Interviewer: The target is a DUF5659 domain-containing protein from an Elusimicrobiota bacterium.

Target sequence: MGSGFFLVRMRMKEINGSTAVTYSTRDYWLAGALLAAGHKLLRLDWQSGRAFFVFNDLEKCEQAAGAYWAGTLKVSAKVFTDALRTLKDRLYGNGYDKSRP

Starting nanobody, numbered sequentially: QVQLVESGGGSVQAGGSLRLSCAASGVTDDIHYMGWFRQAPGKQREFVAAIDWDFGNKYYADSVKGRFTITRDNAKNTMYLQMDSLKPEDTAVYYCNAHVLGSPIGKRDYWGQGTQVTVSS

The predicted pose of the binder on its target:
């Protein structure tokens, strides 16, 4: 009951009225691969000027990320480039504002 | 702007253990991932293990799962690879790799010079 309880609680977030855990990454390219592999992007969280891409289903996203790093994750090339564009639009609002860093 | 220095390589007999270290220096605040790759003579460089510097998630190649353990020391910006139950097929030059994120879509990779691991029968 003791030492592991808080670690598990910190990783869990409510999604669609259920207790679920999310996967977060700052890596735009990995996030594009996850999106192209069919994982659901829930939101972008911003902390200290850094965007975090937040996906549902921690366990499935961890498995896909492992495949990505190992070089074995397979996605459609066009779907991947479309996913990268979608994420770039989410980061910058479909256009670049010169006042934005 | 990031320098990576590997250490801990050497020669051991099959079944033995080694611990590799990779120390990062320079402008290290934006390190996102650190990992290990290896390359045996005449083979392509292959992924071994990585650790997410933001959240601590660990990733391993199937060939090393259960035998190798990756860890980090954030205070020293140092990553470690504990290699147990070593086999002759683990013989390779091991390279440290770091991914640095400078902007939301900016990414730079840095590589160490490598450290030799030799496992004899």
């Amino acid at each position: 009951m003791g030492s592991g309880f808080f670690l598990v609680r910190m990783r869990m977030k409510e999604i669609n009225g259920s207790t679920a855990v999310t996967y977060s990454t700052r890596d735009y390219w990995l996030a594009g691969a996850l999106l192209a592999a069919g994982h659901k992007l829930l939101r972008l969280d911003w902390q200290s000027g850094r965007a975090f891409f937040v996906f549902n289903d921690l366990e499935k996203c961890e498995q896909a990320a492992g495949a990505y790093w190992a070089g074995t994750l397979k996605v459609s090339a066009k779907v991947f480039t479309d996913a990268l564009r979608t994420l770039k639009d989410r980061l910058y609002g479909n256009g670049y504002d010169k006042s934005r860093p | 702007q990031v320098q990576l220095v590997e250490s801990g390589g050497g020669s051991v007999q099959a079944g033995g253990s080694l611990r590799l270290s990779c120390a990062a220096s320079g402008v290290t605040d934006d390190i996102h991932y650190m990992g290990w790759f290896r390359q045996a003579p005449g083979k392509q460089r292959e992924f071994v293990a990585a650790i997410d510097w933001d959240f601590g998630n660990k990733y391993y190649a199937d060939s090393v799962k259960g035998r190798f353990t990756i860890t980090r020391d954030n205070a020293k910006n140092t990553m470690y690879l504990q290699m147990d139950s070593l086999k002759p097929e683990d013989t390779a030059v091991y390279y440290c790799n770091a991914h640095v994120l400078g902007s939301p879509i900016g990414k730079r990779d840095y590589w160490g010079q490598g450290t030799q691991v030799t496992v004899s029968s």

Designer: All structures and binding outcomes here are computed predictions, not measurements.

Interviewer: The first trial is H32→N in the binder's CDR1, where histidine hydrogen-bonds to and rests against target D27. Tighter, looser or the same?

Designer: About the same, by prediction, so the starting sequence remains the parent. Asparagine only grazes target R26 and D27, but binder D29 gains a backbone hydrogen bond to target R50, perhaps compensating.

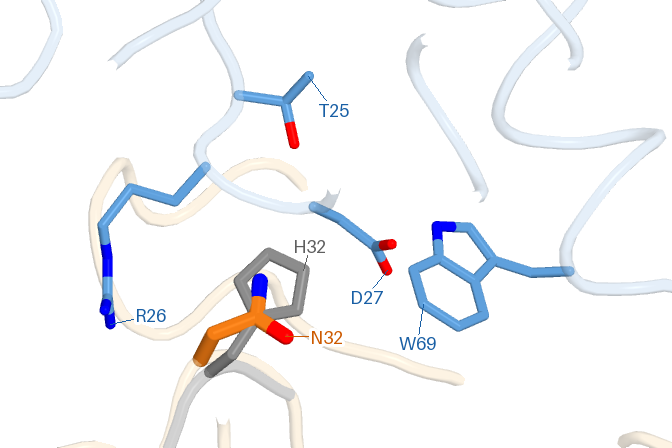
H32→N near target R26 and D27, with the old side chain gray, the new one orange and target residues blue. Throughout, dashed lines are the polar contacts of just the one model drawn; a bond that most other predictions lack is treated as absent in the text.

Interviewer: In CDR3, I105 lies against target Y28 and Y92. Does I105→P hold the target more firmly?

Designer: No, less firmly in the model. Proline finds no lasting contact, the pose shifts, and neighboring binder residues lose target L91 and W29. Its rigid ring probably cannot replace isoleucine's reach.

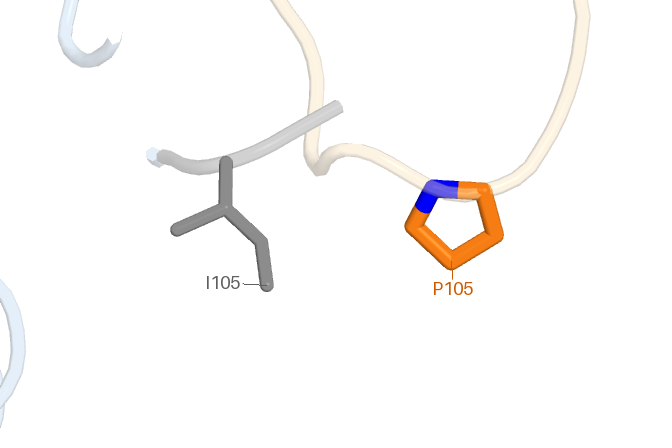
I105→P, with the old binder overlaid on the new pose and no target residue close enough to draw.

Interviewer: N57 in CDR2 brushes target Y23 and E62, while G106 in CDR3 has no steady partner. Do N57→S and G106→K make the binder less effective?

Designer: No, more effective, as predicted, and this becomes the parent sequence. Serine hydrogen-bonds to target E62, lysine skims target W29, and binder D30 gains a salt bridge to target R26. Either substitution could be responsible.

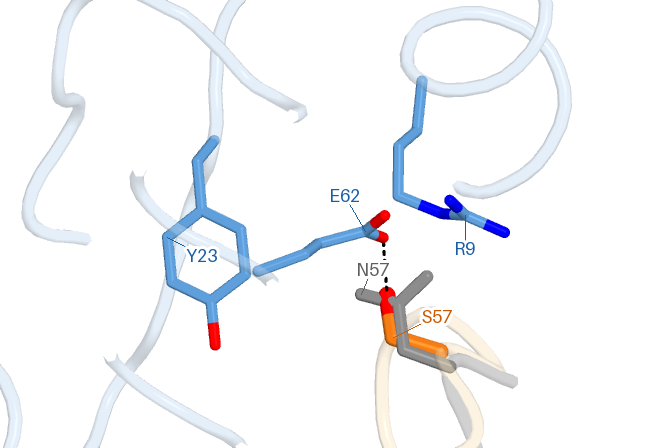
N57→S with target R9, Y23 and E62.

Interviewer: H32 still bonds to target D27, and F55 in CDR2 covers target F5, F6, S24 and F52. Say whether H32→N with F55→T raises binding.

Designer: It is predicted to, and both carry forward. Asparagine rests against target D27, while threonine makes little contact. Binder D30 settles against target R26 and R50, and framework F37 meets target W69. Losing the bulky ring may improve the seating, though F55→T is never tried alone.

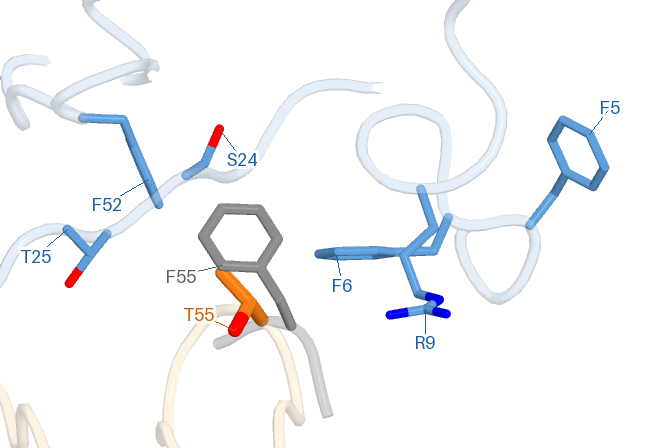
F55→T with target F5, F6, S24 and F52.

Interviewer: Y33 in CDR1 hydrogen-bonds to target T25 and touches D27 and W69; T55 grazes target S24 and F52. Which way do Y33→R and T55→V move binding?

Designer: Sharply downward, in the prediction. Arginine keeps only target W69, valine just brushes target S24, and binder D30 loses its bridge to target R26. Both substitutions remove a hydroxyl, and their effects cannot be separated.

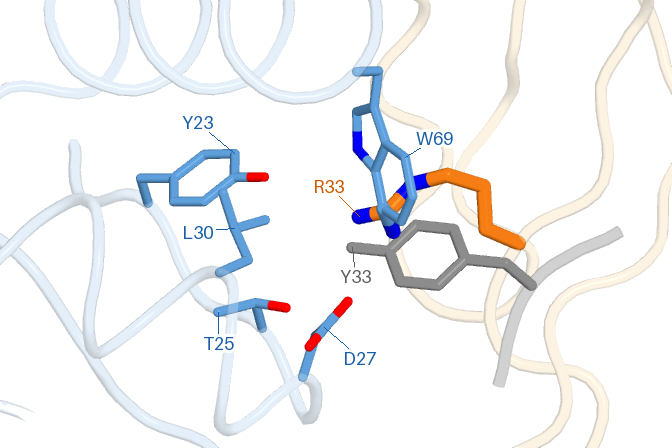
Y33→R with target T25, D27 and W69.

Interviewer: L101 in CDR3 leans on target R26. Is the L101→Q variant stronger or weaker than the parent sequence?

Designer: Predicted weaker. Glutamine hardly reaches that arginine, whose hydrocarbon stem probably suits a nonpolar neighbor better.

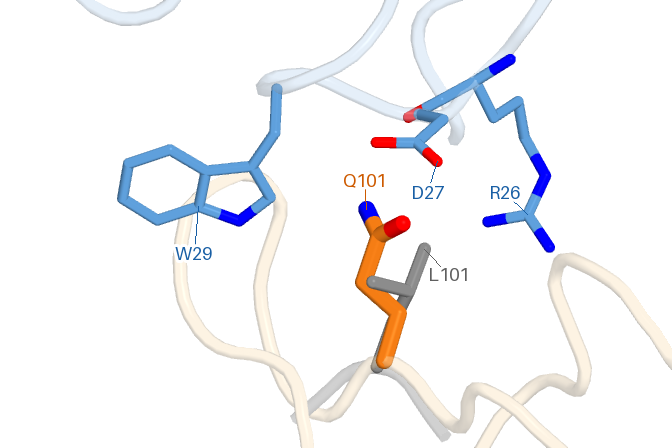
L101→Q with target R26, D27 and W29.

Interviewer: In CDR2, D54 forms a salt bridge with target R26 and touches F52. Y59 hydrogen-bonds to target Y23 and lies on A65 and W69. Your verdict on D54→F with Y59→W?

Designer: Much looser, as modeled. Phenylalanine touches target R26 but cannot pair with its charge. Tryptophan keeps the packing but trades the bond to target Y23 for one to the E62 backbone. Either lost interaction could matter.

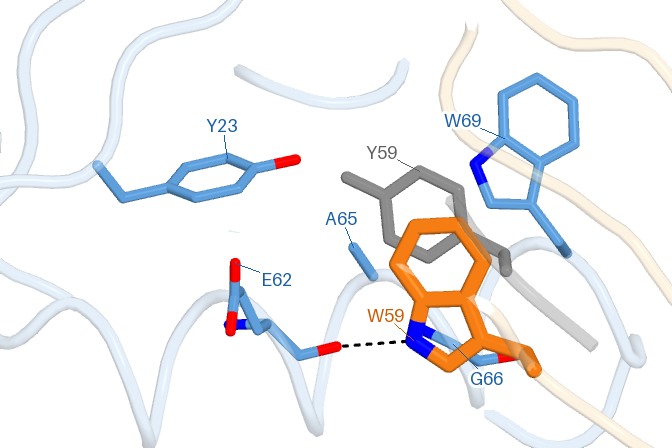
Y59→W with target Y23, E62, A65 and W69.

Interviewer: Y59 has those same partners, and I105 touches target Y28, K88 and Y92. Do Y59→N and I105→Y give a firmer hold?

Designer: No, a far weaker one is predicted. Asparagine reaches target G66 and the E62 backbone but loses Y23, A65 and W69. The new tyrosine exchanges target Y92 for L91, and binder D30 loses target R26. Removing the ring at 59 plausibly contributes.

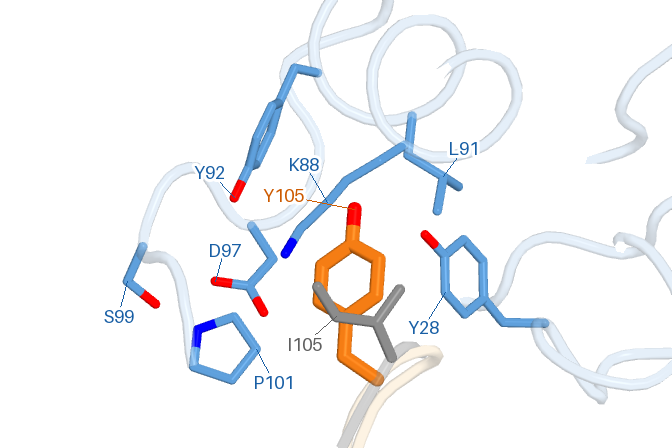
I105→Y with target Y28, K88, L91 and Y92.

Interviewer: D52 in CDR2 skims target S24 and T25, and P104 in CDR3 sits on target L91 and Y92. Do D52→N and P104→K make the binder less effective?

Designer: Yes, according to the model. Asparagine has no stable contact, while lysine touches target Y92 and hydrogen-bonds to the L91 backbone. The pose shifts, drawing binder F37 and A50 off target W69, which may outweigh the new bonds.

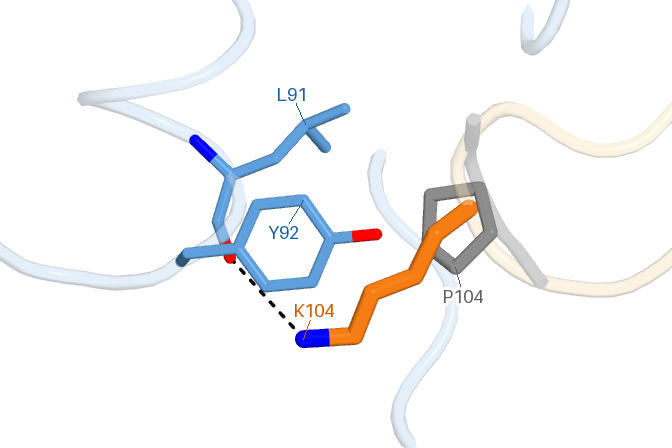
P104→K with target L91 and Y92.

Interviewer: Does Y59→L alone raise binding, replacing the tyrosine that meets target Y23, A65 and W69?

Designer: It doesn't; predicted binding falls steeply. Leucine touches target E62, A65 and W69 but cannot hydrogen-bond to Y23. Hydrophobic bulk seems insufficient without tyrosine's ring and hydroxyl.

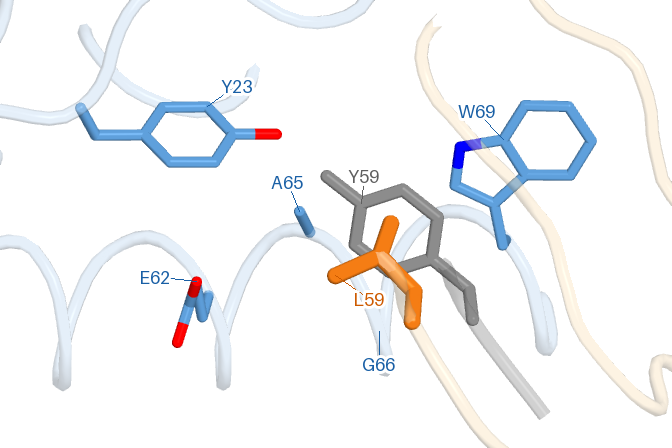
Y59→L with target Y23, A65 and W69.

Interviewer: Now pair Y59→L with Y33→V, replacing the tyrosine on target T25, D27 and W69 too. Which direction?

Designer: Far downward in the model. Valine retains only target W69, which leucine now misses, and both tyrosine hydrogen bonds disappear. Since Y59→L is so costly alone, valine's share is unclear.

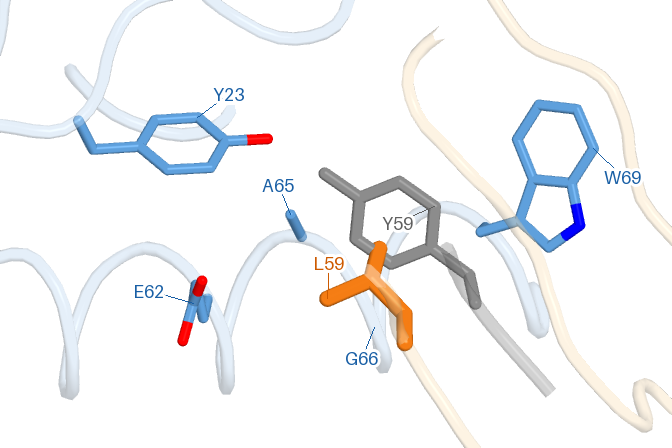
Y59→L with target Y23, E62, A65 and G66.

Interviewer: P104 rests on target L91 and Y92. Is P104→F stronger or weaker?

Designer: Predicted stronger, and it becomes the parent sequence. Phenylalanine keeps both contacts and adds target W46, A51 and R100, apparently filling a largely hydrophobic pocket. Binder Y33 also gains a hydrogen bond to target D27, and the I105 backbone one to target W29.

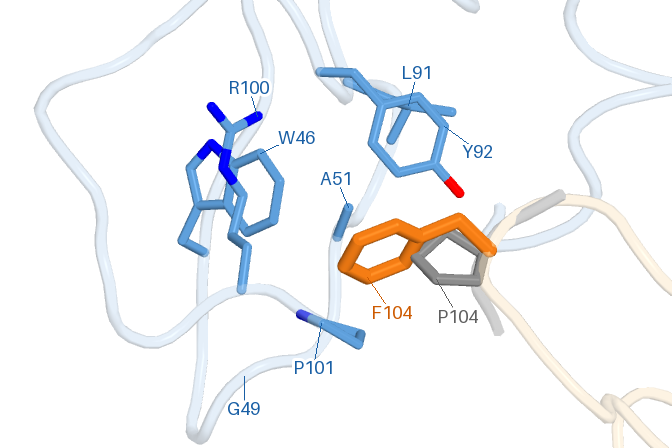
P104→F with target W46, A51, L91, Y92 and R100.

Interviewer: F104 has those five partners, and A50 in CDR2 touches target W69. Your verdict on A50→S with F104→W?

Designer: Much looser, by prediction. Tryptophan keeps only target L91, and serine scarcely meets target W69. The larger ring may not fit, though serine's polarity could also hurt.

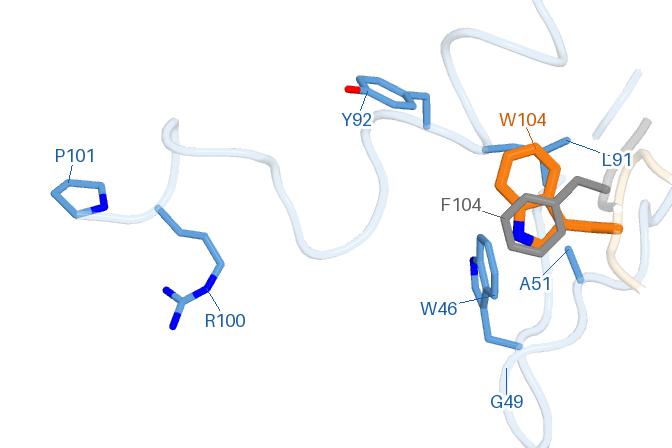
F104→W with target W46, A51, L91 and Y92.

Interviewer: D30 in CDR1 forms salt bridges with target R26 and R50, and I105 touches target Y28, W29, K88 and L91. Do D30→W and I105→Y bind more firmly?

Designer: No, far less firmly in the model. Tryptophan lies against target R26, but both bridges vanish. Position 105 loses its backbone bond to target W29, and binder F104 loses target W46 and Y92. Lost charge and crowding are both plausible causes.

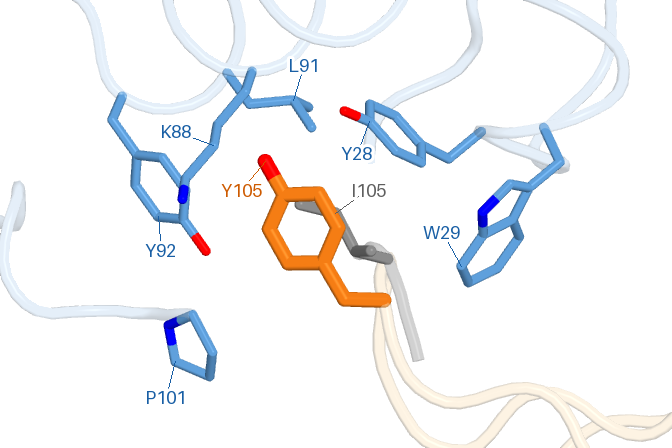
I105→Y with target Y28, W29, K88 and L91.

Interviewer: D54 pairs with target R26 and touches F52. Is D54→S less effective?

Designer: Yes, by a large predicted margin. Serine only brushes both residues. Like the earlier phenylalanine, it lacks a negative charge, suggesting that the salt bridge is what counts.

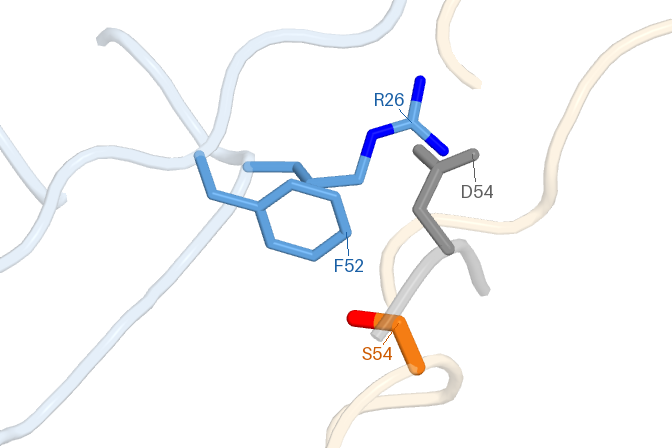
D54→S with target R26 and F52.

Interviewer: T55 now rests on target S24. Does T55→Q raise binding?

Designer: It doesn't; the prediction is lower. Glutamine keeps that contact, while binder Y33 loses its hydrogen bond to target D27. The contacts at 55 itself don't explain the drop.

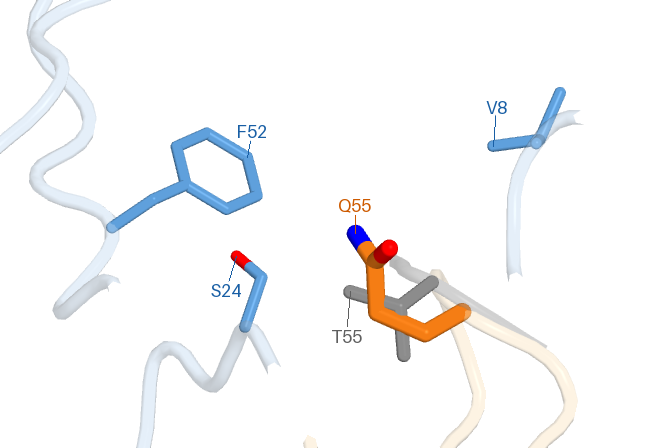
T55→Q with target V8, S24 and F52.

Interviewer: Y33 bonds to target D27 and touches W69, with T55 still on target S24. Where do Y33→H and T55→I move binding?

Designer: Steeply downward, as computed. Histidine keeps only target W69, isoleucine skims target R11 and S24, and binder F37 loses target W69. Every replacement for Y33 loses the D27 contact, but each comes with a second substitution.

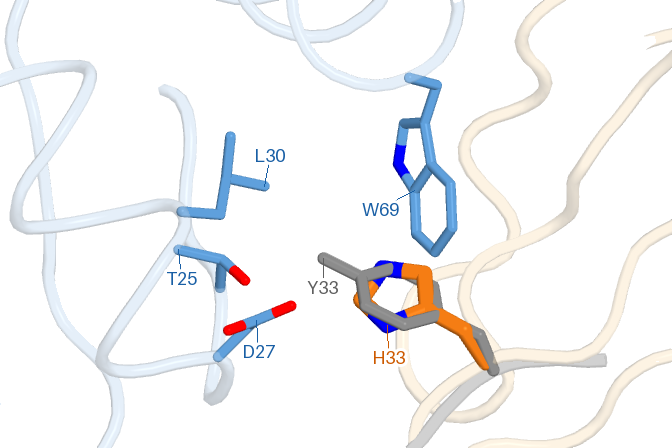
Y33→H with target T25, D27 and W69.

Interviewer: Which design is best overall?

Designer: The one carrying H32→N, F55→T, N57→S, P104→F and G106→K, predicted to bind far better than the start, with a confidently modeled interface.

Final sequence: QVQLVESGGGSVQAGGSLRLSCAASGVTDDINYMGWFRQAPGKQREFVAAIDWDTGSKYYADSVKGRFTITRDNAKNTMYLQMDSLKPEDTAVYYCNAHVLGSFIKKRDYWGQGTQVTVSS

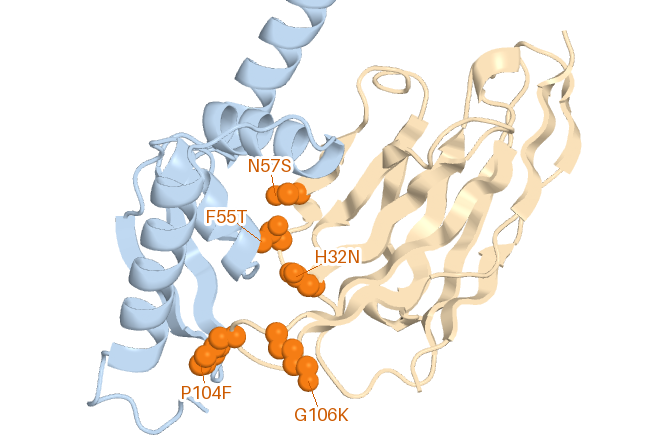
The final complex, with the target pale blue, the binder pale orange and side chains that differ from the start as orange spheres.

Interviewer: What does this target want from a binder?

Designer: The predictions favor aspartate at binder 54 facing target R26, tyrosine at 59 bonding to target Y23, phenylalanine at 104 among target W46, A51, L91 and Y92, and leucine at 101 against target R26. Single substitutions support each, and favor threonine over glutamine at 55.

Less directly, they favor binder D30 bridging target R26 and R50, Y33 bonding to target D27, and I105 against target Y28 and W29. Binder Y33, F37, F47, A50, Y59 and H99 surround target W69 with mostly aromatic surface.

The predictions argue against removing the acids, replacing either interface tyrosine at 33 or 59, or putting proline at 105. Tryptophan at 104 and tyrosine at 105 also look unfavorable, though both appear only in paired substitutions.